The site considered here, on the UPF0235 protein HY699_03725 from a Deltaproteobacteria bacterium, poses a mixed chemical problem. Its strands and loops present the basic residues R18, R22, R27, K37 and R77, yet among them lie nonpolar patches around V29, A99, A102 and V103. A binder must answer the charge without neglecting the patches. Both the structures and the binding effects described below were computed from models; none was measured.

The target's sequence: MSTGFLTTTPGTVRVRIRLQPRASHNRIVGWHGQALKAQVTAPPVEGEANAALVRLVARAVELPPSAVRVVGGAKSREKLVEIETVSPADVAAQLERLAGGAVRVDKPEGPD

The binder was a 76-residue helical miniprotein, and two of its helices faced the site. In helix 1, M14 lay against target R27 and A102, while D17 paired with R27 and R104. In helix 2, E50, D54, E56 and E60 met basic target residues, L64 covered V29 and G30, and K68 hydrogen-bonded to the backbone of V29, A99 and G101.

The starting binder, and first template: SKEAEKELEELIEMLKDNFKDFIKFIIDLGKEVIKALKNGSLKFEKIKKEFEEDVELFEETLILILKKIIEVLKNQ

Here is the predicted structure of the unmutated complex.
Amino acid sequence: MSTGFLTTTPGTVRVRIRLQPRASHNRIVGWHGQALKAQVTAPPVEGEANAALVRLVARAVELPPSAVRVVGGAKSREKLVEIETVSPADVAAQLERLAGGAVRVDKPEGPD
Amino acid sequence: SKEAEKELEELIEMLKDNFKDFIKFIIDLGKEVIKALKNGSLKFEKIKKEFEEDVELFEETLILILKKIIEVLKNQ
């Protein structure tokens, strides 16, 4: 089932990513067509860029990196990323909020 | 509004960051071109292809940020 530009099924969210390596910051930029434009600082080396993307998405949705994987487009700037979660609606809402704003993806702030 | 003003400031900072990133990329590519000239022409075609691909990515991001800025201004 798709919610906007995201595909939500029980236990997962899938999002298309347009990946830009060599950026000065790791961030979610916004929607570029039906893909989420993401920037990573890693060089354009396939394994490094994919690992950086996994870490960026995991941080963005406040989940461990083990919950996130590239399931399509490993050798492409257009990637399909899958997020395993007990709360797909919450993850989808987080991604939509980030895509709509000018928000850097930083380390989550811990408890006081 | 204060929320729009803060959002615009963040978008302008993102725009500045991305222009700086693009300029750095051009400078770094220039250094690679000089190195390739000293070593022969084969690496030049690889550098040319990389340049074309990365310019597209930078352009997309700059346009996206500008569109967000325009959207903030339209809602004022």
């Amino acid at each position: 089932m798709s919610t906007g530009f995201l595909t939500t099924t029980p236990g997962t969210v899938r999002v298309r990513i347009r990946l830009q390596p060599r950026a000065s910051h790791n961030r979610i930029v916004g929607w570029h067509g039906q893909a989420l434009k993401a920037q990573v600082t890693a060089p354009p080396v396939e394994g490094e860029a994919n690992a950086a993307l996994v870490r960026l998405v995991a941080r963005a949705v406040e989940l461990p990196p083990s919950a996130v994987r590239v399931v399509g487009g490993a050798k492409s700037r257009e990637k399909l990323v899958e997020i395993e979660t007990v709360s797909p609606a919450d993850v989808a809402a987080q991604l939509e909020r980030l895509a709509g704003g000018a928000v850097r993806v930083d380390k989550p702030e811990g408890p006081d | 509004s204060k929320e729009a003003e803060k959002e615009l400031e963040e978008l302008i900072e993102m725009l500045k960051d991305n222009f700086k990133d693009f300029i750095k990329f051009i400078i770094d590519l220039g250094k690679e071109v000089i190195k390739a000239l000293k070593n022969g022409s084969l690496k030049f075609e690889k550098i040319k292809k990389e340049f074309e691909e990365d310019v597209e990515l930078f352009e997309e991001t700059l346009i996206l940020i500008l569109k967000k800025i325009i959207e903030v201004l339209k809602n004022q």

The first step joined two neighbouring helix 2 replacements, E56Q + L57D. E56 had formed a salt bridge with target R18; L57 had rested on Q20 and R77, its backbone hydrogen-bonded to K37. If the pair was introduced, what followed was tighter predicted binding, and it entered the template. Q56 kept contact with R18 without the charge, while D57 gained salt bridges to R18, K37 and R77. An acid amid three basic residues probably suited the site better than leucine.

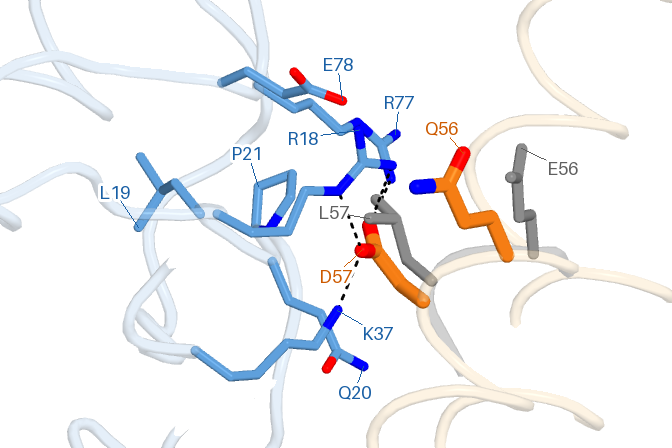
E56Q + L57D near target R18, Q20, K37 and R77, with the old side chains gray, the new ones orange and the target's residues blue. Here and below, any dashes link polar atoms that lie close in one sampled model; the text follows the consensus of the predictions, so the two can differ.

The second step, in helix 1, was M14F + F25R. M14 had touched target R27, and F25 had only grazed R22. Entry of this pair against the target: a predicted improvement on the running best, so both were carried forward. F14 reached R27, V29 and Q39, plausibly because its broad aromatic ring covered more surface. R25 lay along R22 despite their like charges, and the separate contributions remained unknown.

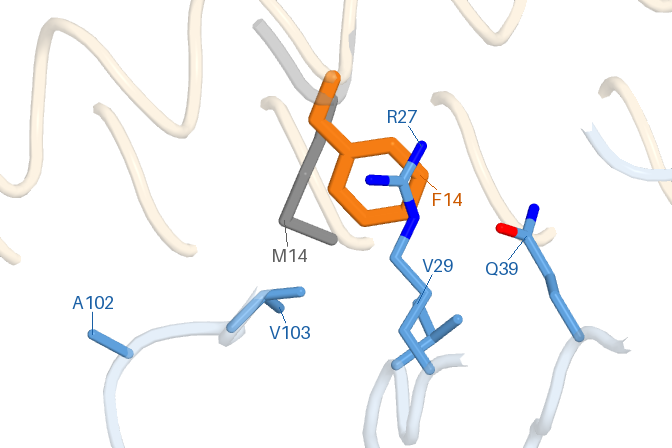
M14F beside target R27, V29, Q39, A102 and V103.

The third step tried D57E + K68R, two replacements that conserved charge. D57 held salt bridges to target R18, K37 and R77; K68 hydrogen-bonded to the backbone of V29, A99 and G101. Bearing both substitutions, the binder was predicted to bind far less strongly, and the template stood. The model found no dependable arrangement of the complex, so no contact could explain the loss. Similar charge had not been enough, perhaps because both side chains had changed size.

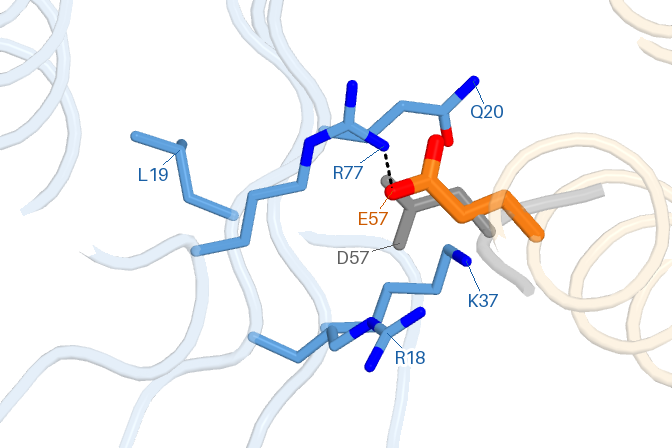
D57E among target R18, Q20, K37 and R77.

The fourth step was D17T + K68L. D17 touched target S24, hydrogen-bonded to H25 and paired with R27, while K68 held its three backbone hydrogen bonds. The model suggested that the pair left affinity lower than before, and it was set aside. T17 made only slight contact with S24 and H25. L68 lay against A102 but, being nonpolar, could not replace the lysine's hydrogen bonds, a likely part of the cost.

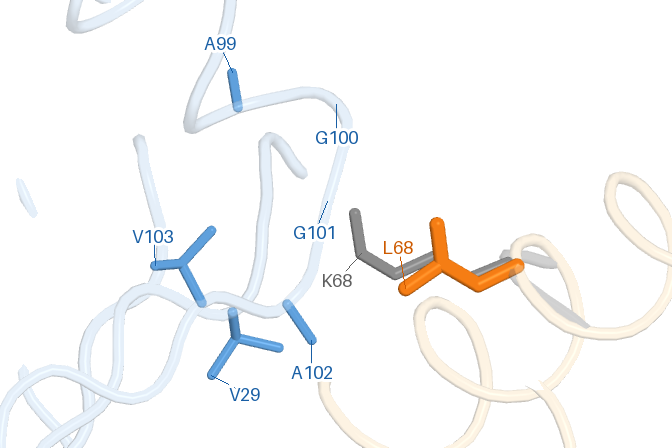
K68L near target V29, A99, G101 and A102.

The fifth step combined R25A + E53A + L64Q. R25 lay against target R22; E53 paired with R18, touched R77 and made a backbone hydrogen bond to R18; L64 covered V29, G30, W31 and K37. For this variant, predicted affinity decreased greatly relative to the running best, which was retained. A25 lost steady contact, and A53 lost the salt bridge. Q64 gained a hydrogen bond to the backbone of W31 but covered less of the surface. Lost charge and lost nonpolar cover were both plausible causes.

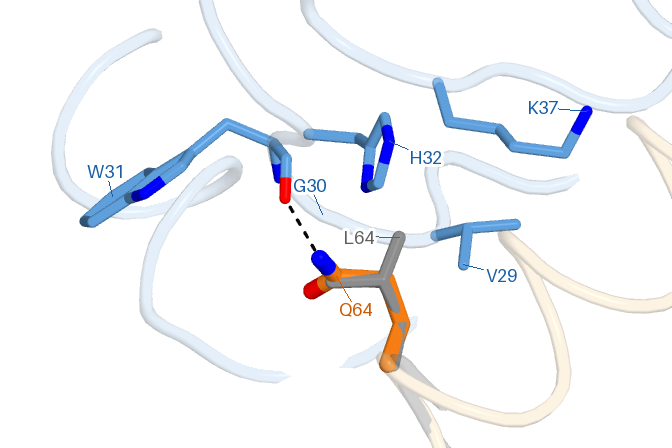
L64Q against target V29, G30, W31 and K37.

The sixth step was F14Y + K20L + E60Y. F14 packed against target R27, V29 and Q39, K20 had no steady contact, and E60 touched H32 and K37, with a salt bridge to the latter. The trio against the target: strongly unfavorable, by prediction, and the template did not change. No reliable pose emerged, so the contacts left the result unexplained. Losing the acid opposite K37 may have contributed.

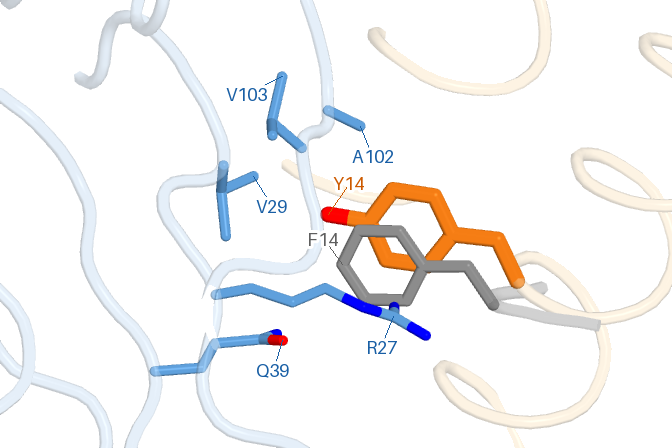
F14Y near target R27, V29, Q39 and V103.

The seventh step, F14I + R25S, returned to the same face of helix 1, where F14 covered target R27, V29 and Q39 and R25 lay along R22. If these replacements were introduced, what followed was looser predicted binding, and neither was kept. I14 touched only R27, S25 made no steady contact, and K68 lost its hydrogen bond to the backbone of V29. Isoleucine probably offered too little surface to do the work of the ring.

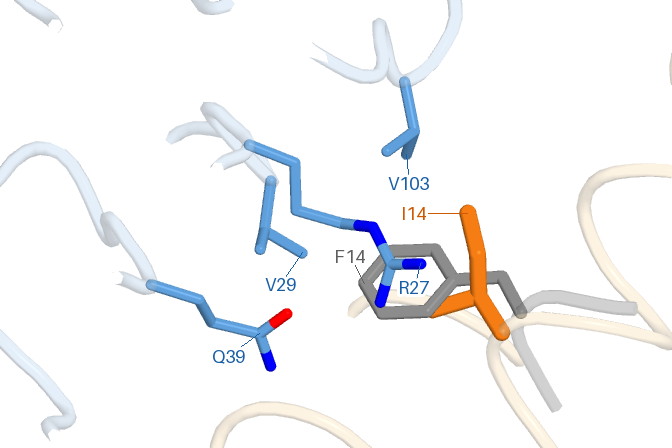
F14I beside target R27, V29, Q39 and V103.

The eighth step was E53D + E60N, in helix 2. E53 paired with target R18 and touched R77; E60 paired with K37 and also touched H32. Entry of this pair against the target: a large predicted regression from the running best, and the template was unchanged. D53 preserved the R18 salt bridge but not the backbone hydrogen bond. N60 gained a hydrogen bond to H32 yet, being neutral, gave up the salt bridge to K37, a likely contributor.

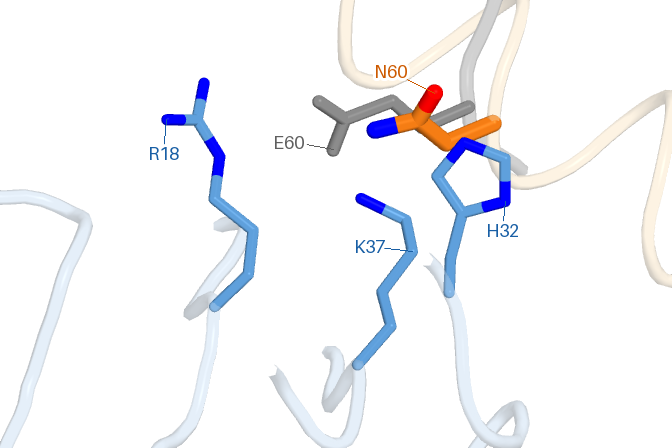
E60N near target R18, H32 and K37.

The ninth step was E7D + D54N. E7 lay against target A102, and D54 formed a salt bridge with R77. Bearing these substitutions, the binder was predicted to bind the target much less strongly, so the template stayed. Neither new side chain made steady contact. E53 shifted its salt bridge from R18 to R77, while Q56 and E60 took up R18. These exchanges did not compensate, perhaps because the site had lost a negative charge at position 54.

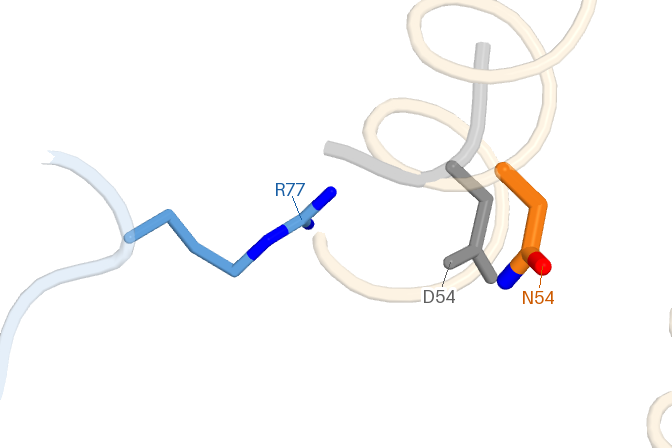
D54N opposite target R77.

The tenth step was T61H + K68L. T61 hydrogen-bonded to target Q20, and K68 to the backbone of V29, A99 and G101. The model suggested that the pair left affinity far lower than before, and it was discarded. With no trustworthy pose, the new contacts could not be read. The larger histidine may have fitted poorly, but the effects of the two replacements could not be separated.

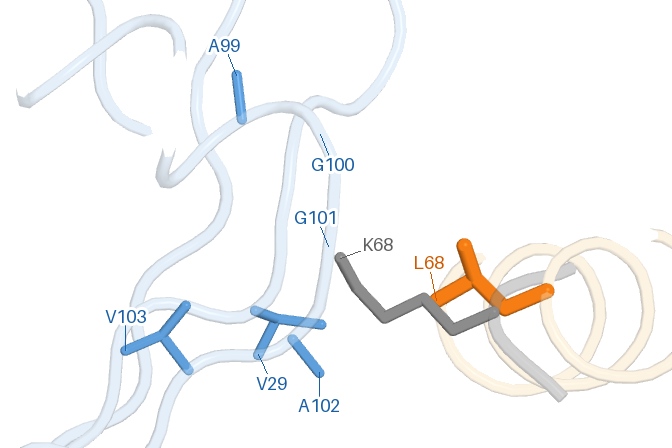
K68L near target V29, A99, G101 and A102.

The eleventh step replaced three acids at once, D17L + E53I + D57N. D17 paired with target R27, E53 with R18, and D57 with R18, K37 and R77. For this variant, predicted affinity decreased sharply relative to the running best, and the template held. The model gave no settled pose. Removing three negative charges from a binder facing so basic a surface was the probable reason.

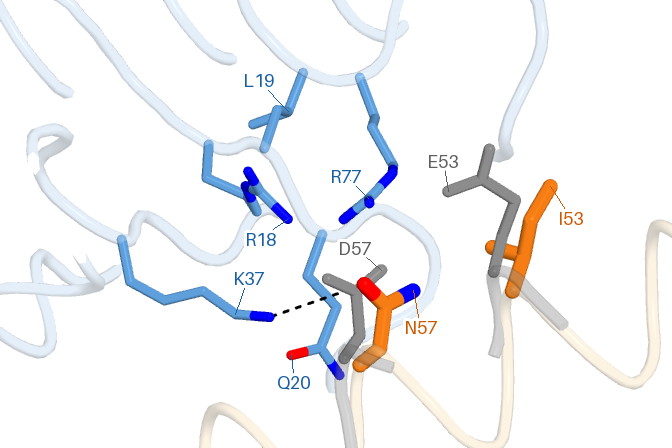
E53I + D57N among target R18, Q20, K37 and R77.

The twelfth step was E53R + D54P. E53 paired with target R18 and touched R77, to which D54 formed a salt bridge. The pair against the target: markedly unfavorable in the prediction, and it was not adopted. Again no dependable pose was found. An arginine facing R18 and R77 would be expected to repel them, and proline commonly disturbs a helix; either effect might have sufficed.

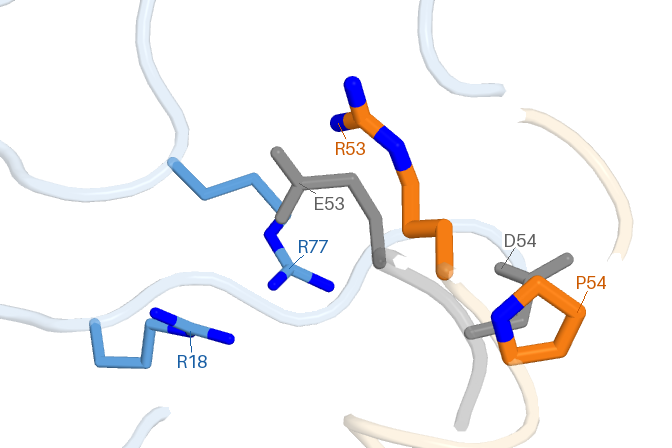
E53R + D54P near target R18 and R77.

The thirteenth step was E7S + Q56N, with E7 against target A102 and Q56 against R18. If these shorter polar side chains were introduced, what followed was much looser predicted binding, and the template remained. S7 lost steady contact, and N56 only brushed R18. E53 exchanged R18 for R77, and E60 gained a salt bridge to R18. Reduced reach at both positions was the likeliest common fault.

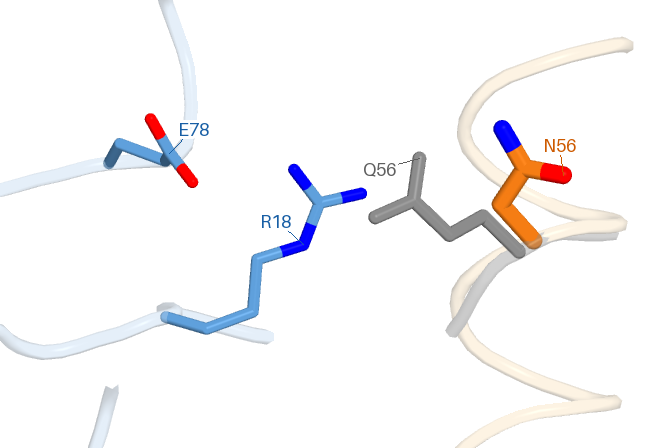
Q56N near target R18 and E78.

The fourteenth step was D17A + E53S + Q56Y. D17 paired with target R27, E53 with R18, and Q56 lay against R18. Entry of the trio against the target: a large predicted regression from the running best, which was kept. A17 scarcely met S24 and H25, S53 touched only R77, and Y56 still lay against R18. New hydrogen bonds from N18 to Q39 and from E60 to H32 did not offset what was probably the loss of two acids.

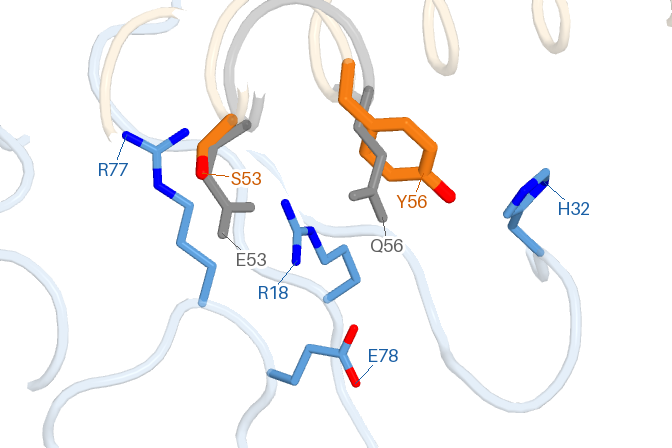
E53S + Q56Y near target R18, H32, R77 and E78.

The fifteenth step was D17A + K68M. D17 held target S24, H25 and R27; K68 held the backbone of V29, A99 and G101. Bearing both substitutions, the binder was predicted to bind less strongly, and the template stood. A17 barely reached S24, while M68 lay against V103. I63 and L64 gained contact with H32, but these nonpolar gains probably could not repay the lost polar ones.

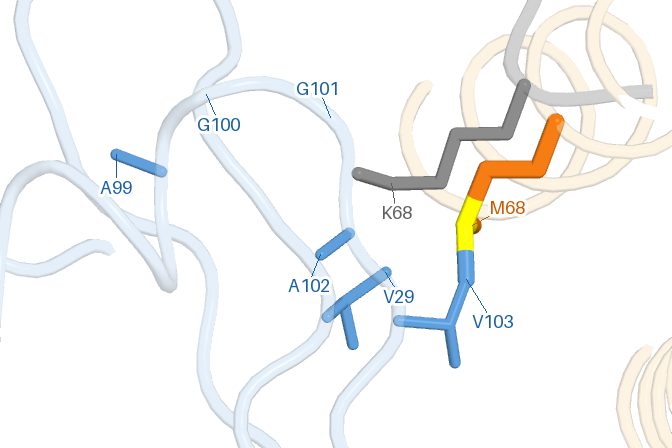
K68M near target V29, A99, G101 and V103.

The sixteenth step was E10L + D21N + R25V in helix 1. E10 had no steady contact, D21 hydrogen-bonded to target S24 and touched A23, and R25 lay along R22. The model suggested that the trio left affinity higher than before, and all three joined the template. L10 also made no steady contact. N21 hydrogen-bonded to the backbone of R22, V25 still touched R22, and E50 regained its salt bridge there. Relief of like charge at position 25 may have helped, although D17 kept only faint contacts.

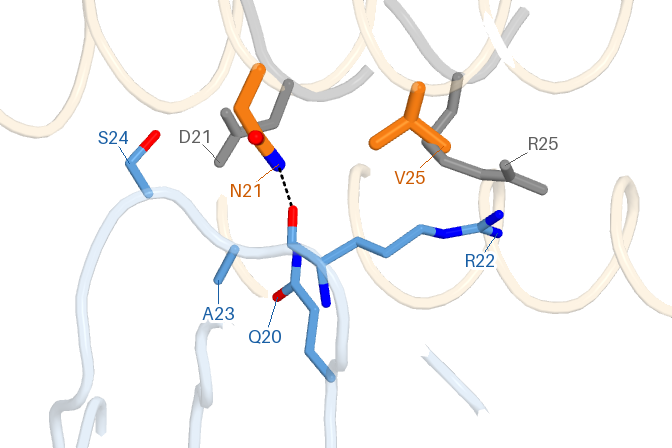
D21N + R25V near target R22, A23 and S24.

The seventeenth step was E7R + F14A. E7 lay against target A102, and F14 now covered R27, V29, Q39 and V103. For this variant, predicted affinity decreased greatly relative to the running best, and the template was retained. R7 still touched A102, but A14 kept only V103. The loss of the large aromatic side chain was the more visible change, though the steps did not isolate it.

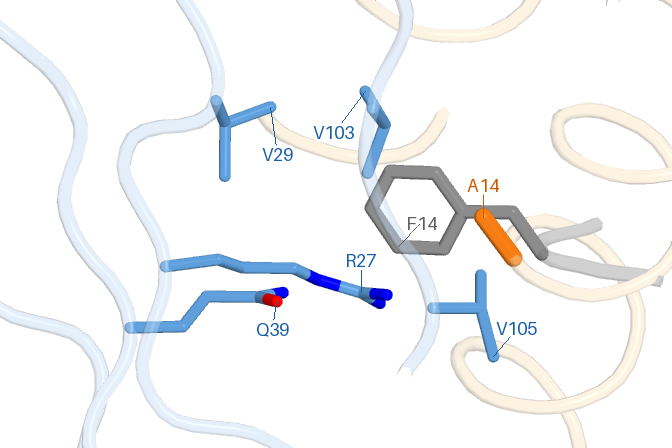
F14A beside target R27, V29, Q39 and V103.

The eighteenth step was D17S + V25A. D17 now only grazed target S24, H25 and R27, while V25 lay against R22. The pair against the target: unfavorable, by prediction, so it was dropped. S17 grazed S24 alone, and A25 hardly met R22, whose salt bridge with E50 also disappeared. The smaller alanine probably gave too little cover.

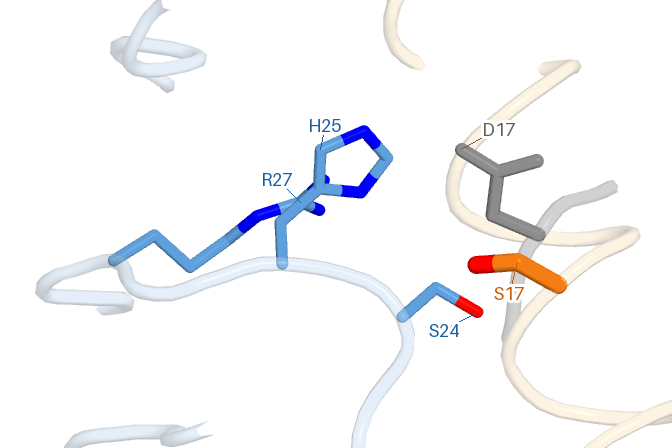
D17S near target S24, H25 and R27.

The nineteenth step was F14Y + E53R. F14 covered target R27, V29, Q39 and V103; E53 paired with R18 and touched R77. If the pair was introduced, what followed was far looser predicted binding, and the template stood. Y14 hydrogen-bonded to the backbone of V103 but kept packing contact only with R27. R53 still met R77, its backbone hydrogen-bonded there, but it had placed a positive charge where the site probably called for a negative one.

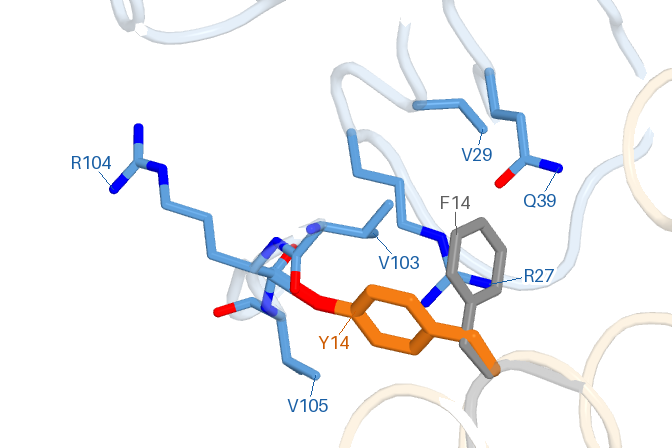
F14Y beside target R27, V29, Q39 and V103.

The best design overall was therefore the template set at the sixteenth step, predicted to bind far better than the starting binder.

Its sequence: SKEAEKELELLIEFLKDNFKNFIKVIIDLGKEVIKALKNGSLKFEKIKKEFEEDVQDFEETLILILKKIIEVLKNQ

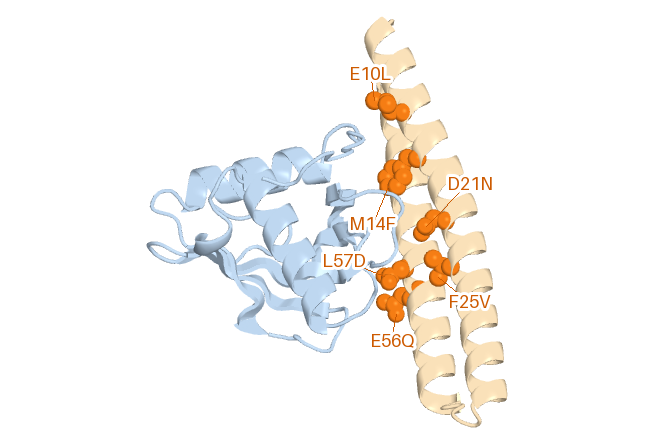
The whole final complex, with the target pale blue, the binder pale orange and the side chains that differ from the start shown as orange spheres.

What the predictions favored on this target was a helix 2 rich in acids. E53, D54, D57 and E60 faced R18, R22, R77 and K37, and every step that neutralized, reversed or resized one of them was predicted to fare much worse, always with companion replacements. Position 56 was different: neutral glutamine served there, whereas asparagine and tyrosine appeared only in weaker combinations.

Between the charges, the site favored nonpolar cover. Position 14 wanted phenylalanine; tyrosine, isoleucine and alanine all came in losing combinations. L64 suited V29, G30 and W31, and its one polar replacement lost ground in company. At position 25, valine covered R22 without adding like charge, while alanine and serine lost steady or substantial contact.

K68 was best left as lysine, since leucine, methionine and arginine all accompanied weaker predictions. T61 and E7 also seemed worth keeping, on thinner evidence. D17 was a puzzle: each of its replacements came with a loss, yet its own contacts had faded in the final design. The predictions advised against positive charge facing the arginines, shortened side chains at contact positions, and the assumption that a similar residue is an equivalent one.